The binder covered a largely hydrophobic surface of molybdopterin-guanine dinucleotide biosynthesis protein B from Peribacillus, spanning a helix face, the N-terminal strand and the exposed edges of strands near the C-terminus. All structures were computed, and each effect came from comparing predicted interfaces rather than from measurement.

Target sequence: MTAIFQICGFQNSGKTTLLTALIQALKDKGVESAVIKHHGHGGPLAVRENQKDSEKYLQAGAVVSLAAGRRDLQLLANVKEWDLERKIQFMSFFNPDLILIEGYKYEKYPKAVLLKNKEDAALIDETLNVKAAVYWPEAEEGLIQKKVLSI

Starting 75-residue minibinder: MPEIKVYVSGRVVEIESENGKKYKAFQFKDESDLENLAVVVYKGKDEEGNPEFYIFFVPKSEEKEFEKKIEKELK

Mutations refer to the binder throughout, and target residues are labelled as such.

The first design carried E14K/F28L. E14, in strand 2, had paired its backbone with target K146, while loop residue F28 had rested against target V134, Y135 and W136. In the prediction, the mutant looked like a large improvement, and both mutations were kept. L28 preserved the phenylalanine's contacts, including a backbone hydrogen bond to target Y135, and K14 paired with target K147. Leucine may have fitted more easily, but such similar contacts did not explain the size of the gain.

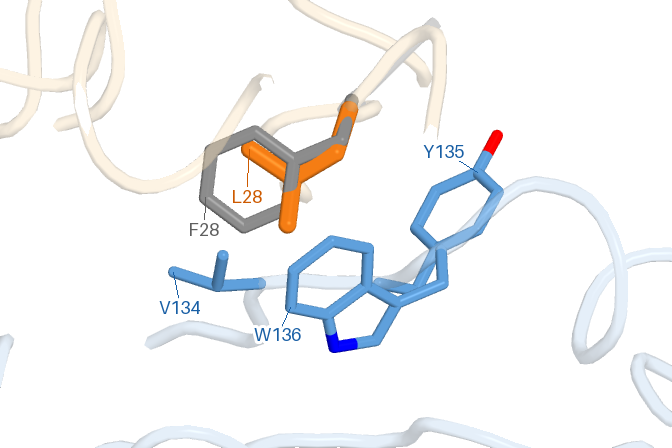
F28L beside target V134, Y135 and W136, with the old side chain in gray, the new one in orange and target residues in blue. The close-ups each come from a single predicted structure, whose polar contacts are dashed; some don't hold up in repeat predictions, and the text doesn't count them.

Y23L/E31D altered a strand 3 tyrosine lying on target I124 and V130 and a loop glutamate near the like-charged target E138. Once these mutations were made, the binder was predicted to grip more tightly than the best design so far, and both were carried forward. L23 touched target I124, A132 and A133, while D31 remained near target E138. A branched aliphatic side chain plausibly suited this nonpolar patch, although its effect was not isolated.

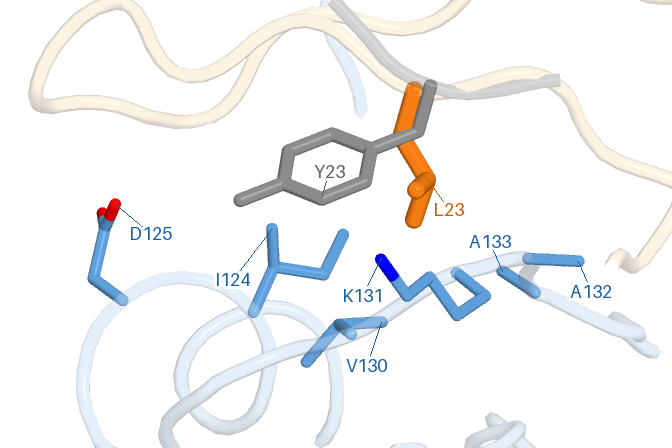
Y23L beside target I124, D125 and V130 to A133.

K14Q/E16W changed strand 2, where K14 now paired with target K146, and E16 paired with target I144 and formed a salt bridge to target K146. The combination seemed unfavorable to predicted binding. Both new residues only grazed the target, and their backbone hydrogen bonds were gone, suggesting that the strand pairing had loosened.

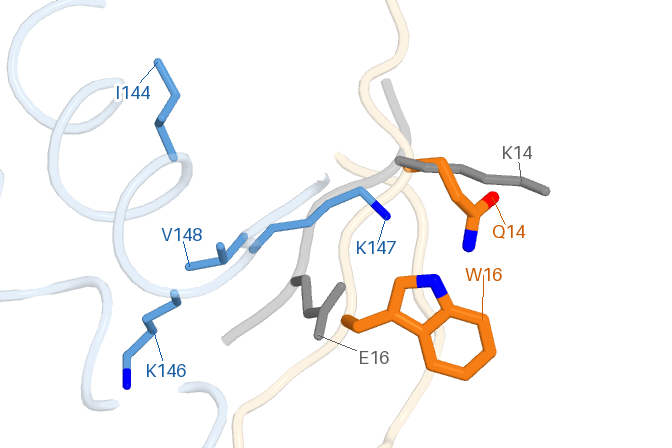
K14Q and E16W near target I144, K146, K147 and V148.

P2S/F26L replaced a proline lying against target M1, T2 and A3 and a strand 3 residue whose backbone bonded to target A133 and Y135. With these mutations, binding was expected to be poorer. L26 kept the backbone bonds and S2 hydrogen-bonded to target M1, but packing between the two N-termini thinned. Losing the rigid proline may have loosened that end.

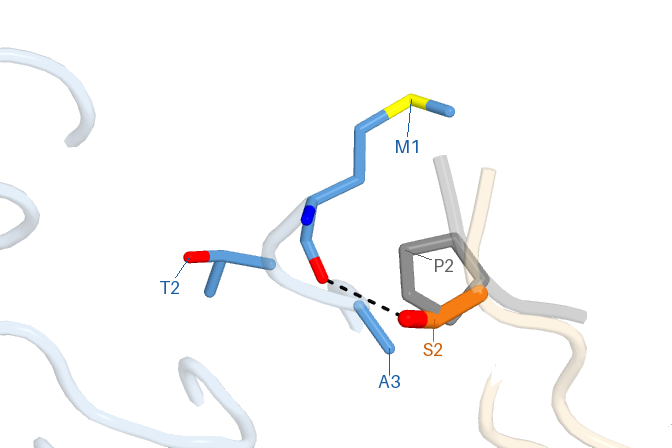
P2S beside target M1, T2 and A3.

K29W/D30Y changed loop residues that had only brushed target P137 and, for D30, target W136. The predicted consequence was much worse binding. No reliable binding mode emerged, so any explanation is tentative, but adjacent aromatics may have been ill suited to a previously charged loop.

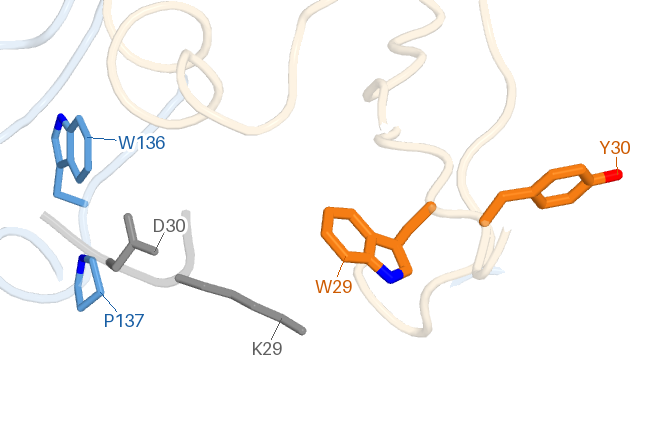
K29W and D30Y, laid onto the earlier pose, near target W136 and P137.

In V8L/L37S, the strand 1 valine had scarcely reached target A132, and the strand 4 leucine had packed against target V134. Introducing the pair lowered the predicted affinity. L8 now packed against target A132, but S37 made no lasting contact, so the hydrophobic cover lost probably outweighed that gained.

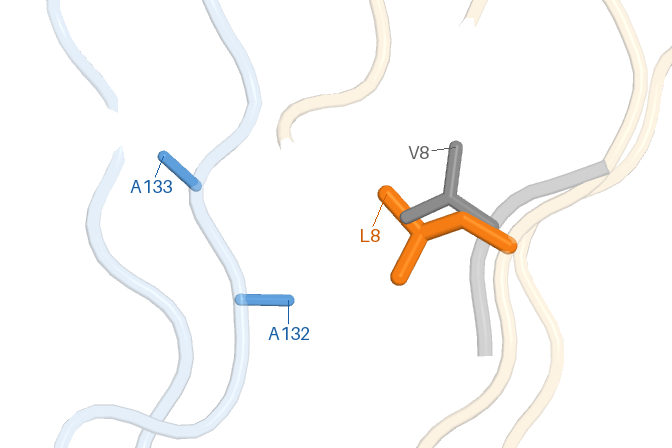
V8L beside target A132 and A133.

K14H/F53R changed the partner of target K146 and a strand 5 phenylalanine seated among target A3, V31, D97 and L98. The modelled mutant looked like a large step backward. H14 lost steady contact, and R53 exchanged the ring's packing for a salt bridge to target D97. An exposed ion pair was probably a poor substitute for nonpolar burial, though the lost strand pairing could also have mattered.

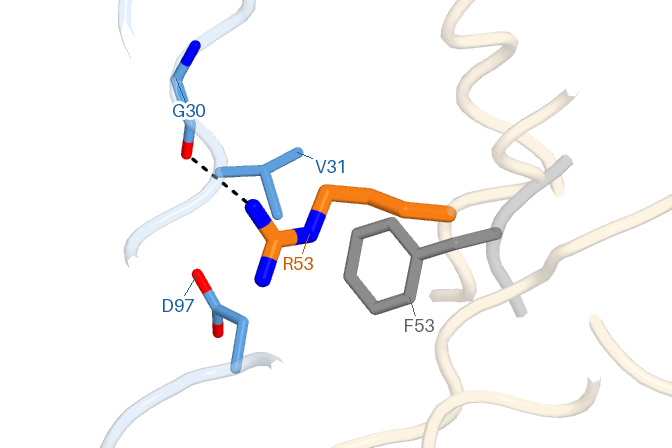
F53R near target G30, V31 and D97, with the old binder laid onto the new pose.

I4L/V8F lay in strand 1, where I4 had packed against target A3, I4 and F5, and V8 had skimmed target A132. The resulting binder was predicted to hold the target far more loosely than the best design so far. F8 reached target A132, but L4 retained only target F5. Both enlargements at position 8 had now accompanied losses, hinting at limited room, although neither was tested alone.

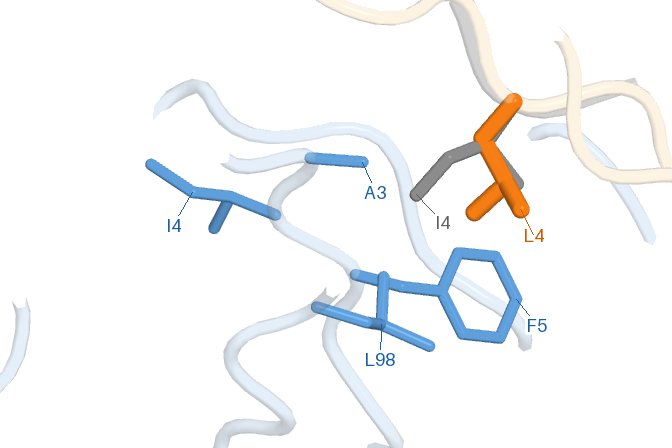
I4L beside target A3, I4, F5 and L98.

I4M/V13L changed the same isoleucine and a strand 2 valine touching target Y135 and Q145. The pair seemed inconsequential for predicted binding and was not retained. M4 reached target A3, F5, L98 and P110, and L13 reached target Y135, L143 and I151. However, binder positions 14 and 16 lost their backbone pairing, which may have cancelled the added packing.

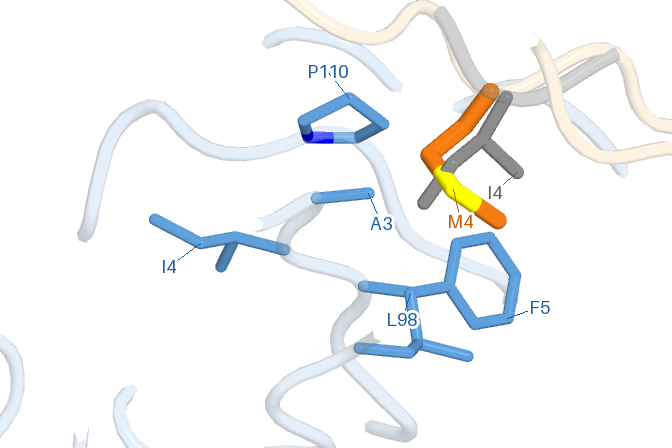
I4M beside target A3, I4, F5, L98 and P110.

D33E/E67S involved a loop residue with no stable contact and a helix residue barely within reach of target K29. Binding was predicted to be comparable, and the mutations were left out. Neither new residue engaged the target, consistent with their peripheral positions.

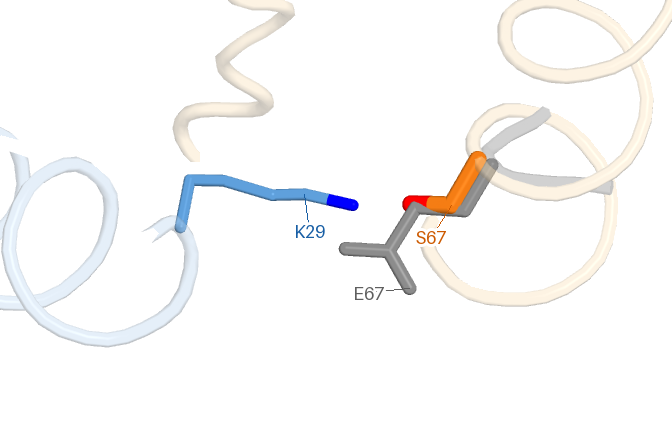
E67S near target K29.

V12R/K14D altered strand 2, where V12 had grazed target V148 and K14 had paired with target K146. Predicted binding improved, and both mutations were adopted. R12 still only grazed target V148, while D14 packed against it and kept the backbone bond. Binder E67 also gained a salt bridge to target K29. Aspartate may have suited the neighboring target lysines, but E14K had been part of an earlier gain, so no simple charge rule followed.

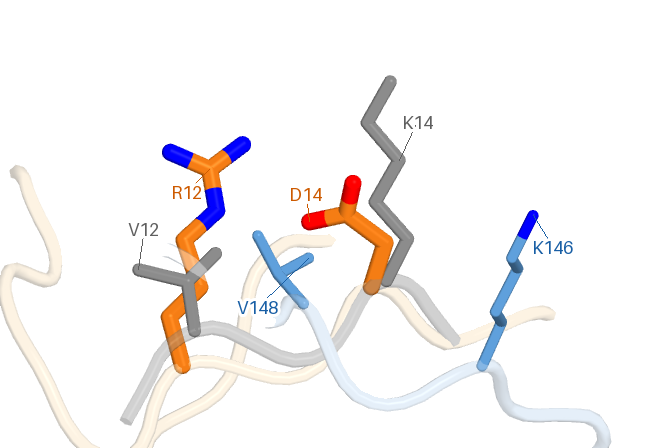
V12R and K14D near target K146 and V148.

I15M/L28V changed a strand 2 residue resting on target L143 and the leucine covering target V134, Y135 and W136. Introducing them reduced the computed affinity. M15 added contacts with target Y135 and Q145, but V28 stopped packing against target Y135, and binder L23 slipped off target V130 and K131. Valine may have been too short for this site.

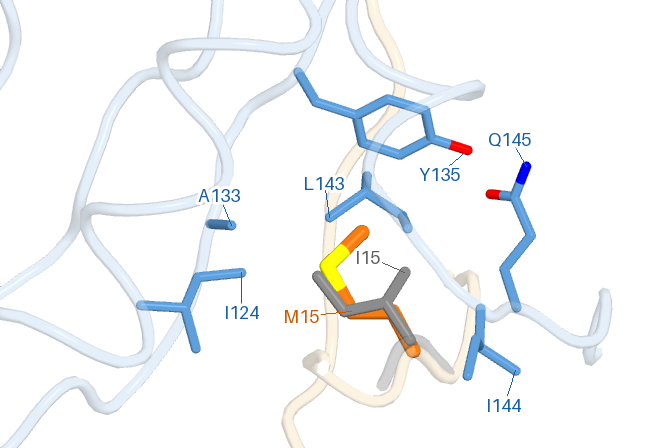
I15M beside target I124, A133, Y135 and L143 to Q145.

P2S/L23D replaced the proline at the target's N-terminus and the leucine, by now nestled among target I124 and V130 to A133. In the model, this mutant looked like a major setback. S2 behaved as before, and D23 barely reached target V130. P2S had accompanied a smaller loss earlier, so a carboxylate facing nonpolar groups was the likely additional cost.

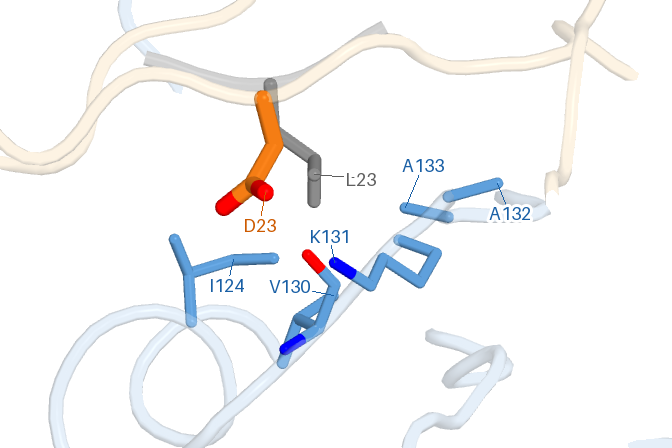
L23D beside target I124 and V130 to A133.

E18H/L34H changed two loops, in which E18 had brushed target D125 and L34 had packed against target G14, T17 and W136. The binder was then expected to grip far more weakly than the best design so far. Neither histidine held a contact, and the binder shifted on the target, suggesting that L34 had served as a hydrophobic anchor.

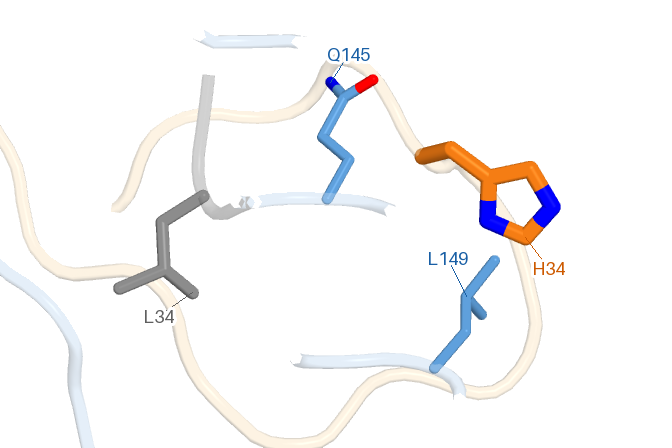
L34H with target Q145 and L149, the old binder being laid onto the new pose.

In S17K/E18K, the serine had touched target I124 and hydrogen-bonded to target D125, which the glutamate had only grazed. These mutations appeared neutral for predicted binding and were not kept. K17 lost the hydrogen bond, K18 made one to target D125 through its backbone, and strand 2 changed its pairing. Contacts seemed to have been traded, and neither lysine formed a salt bridge.

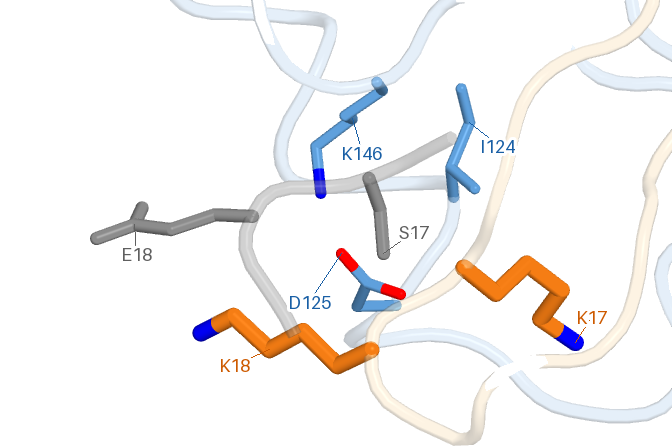
S17K and E18K near target I124, D125 and K146, with the old binder laid onto the new pose.

P2D/L23G again altered the proline against target M1 to A3 and the leucine against target I124 and V130 to A133. Binding was predicted to be poorer. D2 formed a salt bridge with target K131, but G23 made no steady contact. The ion pair apparently could not repay the lost nonpolar packing.

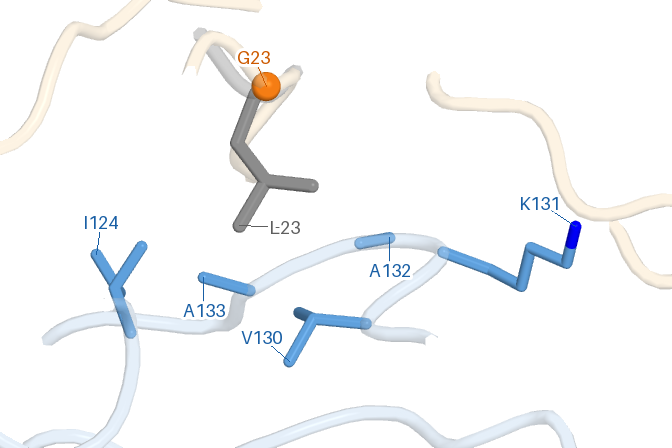
L23G beside target I124 and V130 to A133.

E16F/D30N changed residues whose backbones had bonded to target I144 and W136, respectively. Computed binding worsened sharply. No dependable pose was obtained, leaving the cause uncertain, although this was the second loss involving an aromatic at position 16 and the second involving replacement of D30.

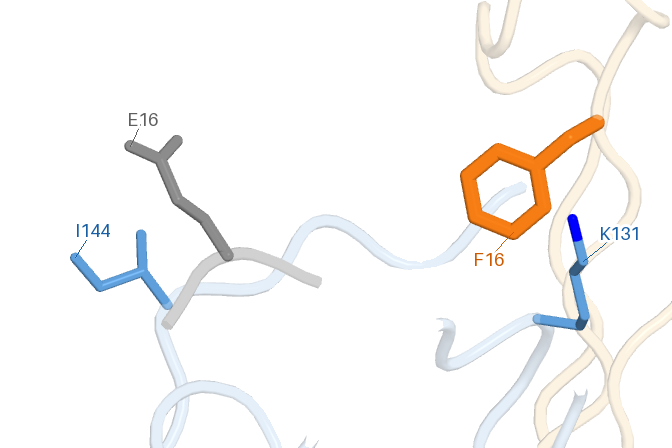
E16F, laid onto the earlier pose, with target K131 and I144.

L28V/V41M changed the leucine on target V134 to W136 and a strand 4 valine lying against target helix residues A25, L26 and K29. Introducing the pair greatly lowered the predicted affinity. V28 again lost its packing on target Y135, M41 touched only target L26, and binder L37, V39 and K43 lost contacts. Since L28V had accompanied a milder loss before, the longer methionine may have pushed strand 4 away.

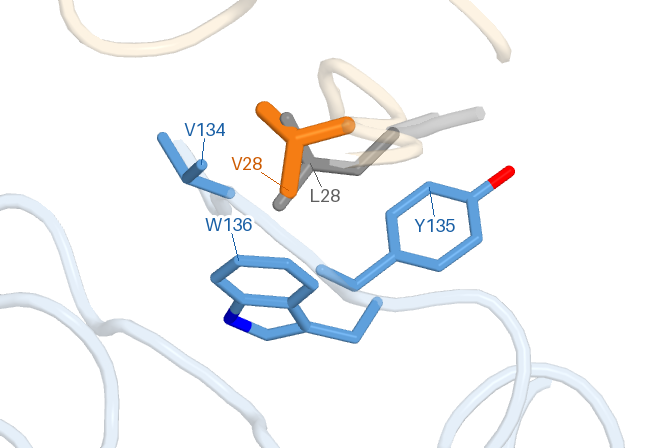
L28V beside target V134, Y135 and W136.

F26M/V41D replaced the residue paired with target A133 and Y135 and the same helix-facing valine. The mutant looked like a large step backward in the prediction. M26 preserved the backbone bonds, whereas D41 lost steady contact and binder V39 left target A21. A charge against this nonpolar helix face was the likelier cause, although a contribution from F26M could not be excluded.

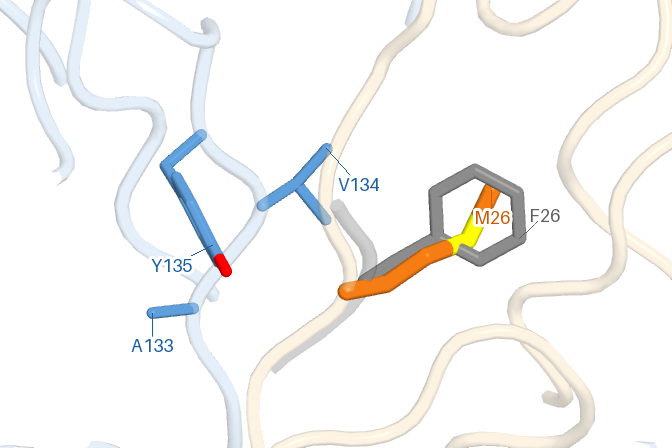
F26M beside target A133, V134 and Y135.

The best design overall carried V12R/E14D/Y23L/F28L/E31D. It had a confidently modelled interface and was predicted to bind far better than the starting binder.

Final sequence: MPEIKVYVSGRRVDIESENGKKLKAFQLKDDSDLENLAVVVYKGKDEEGNPEFYIFFVPKSEEKEFEKKIEKELK

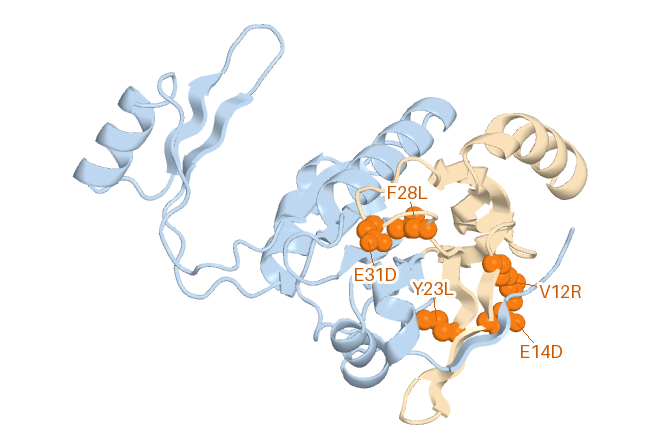
The final complex, with the target in pale blue, the binder in pale orange and side chains differing from the start as orange spheres.

Overall, the predictions favored a binder that paired its backbone with exposed target strands, using positions 24, 26 and 28 against target A133 and Y135 and positions 14 and 16 against target K146 and I144. Around this framework they favored leucines at 23, 28, 34 and 37, a compact valine at 41 against the helix, phenylalanine at 53 near target V31 and L98, and proline at 2. Lysine or aspartate served at 14, and positions 17, 18, 33 and 67 tolerated the polar replacements tried. Because mutations came in pairs, these individual preferences remained inferences. The predictions disfavored charged, polar or shortened side chains at the hydrophobic anchors, even when a salt bridge resulted, as well as added bulk at 8 or 41 and aromatics at 16 or in the loop at 29 and 30.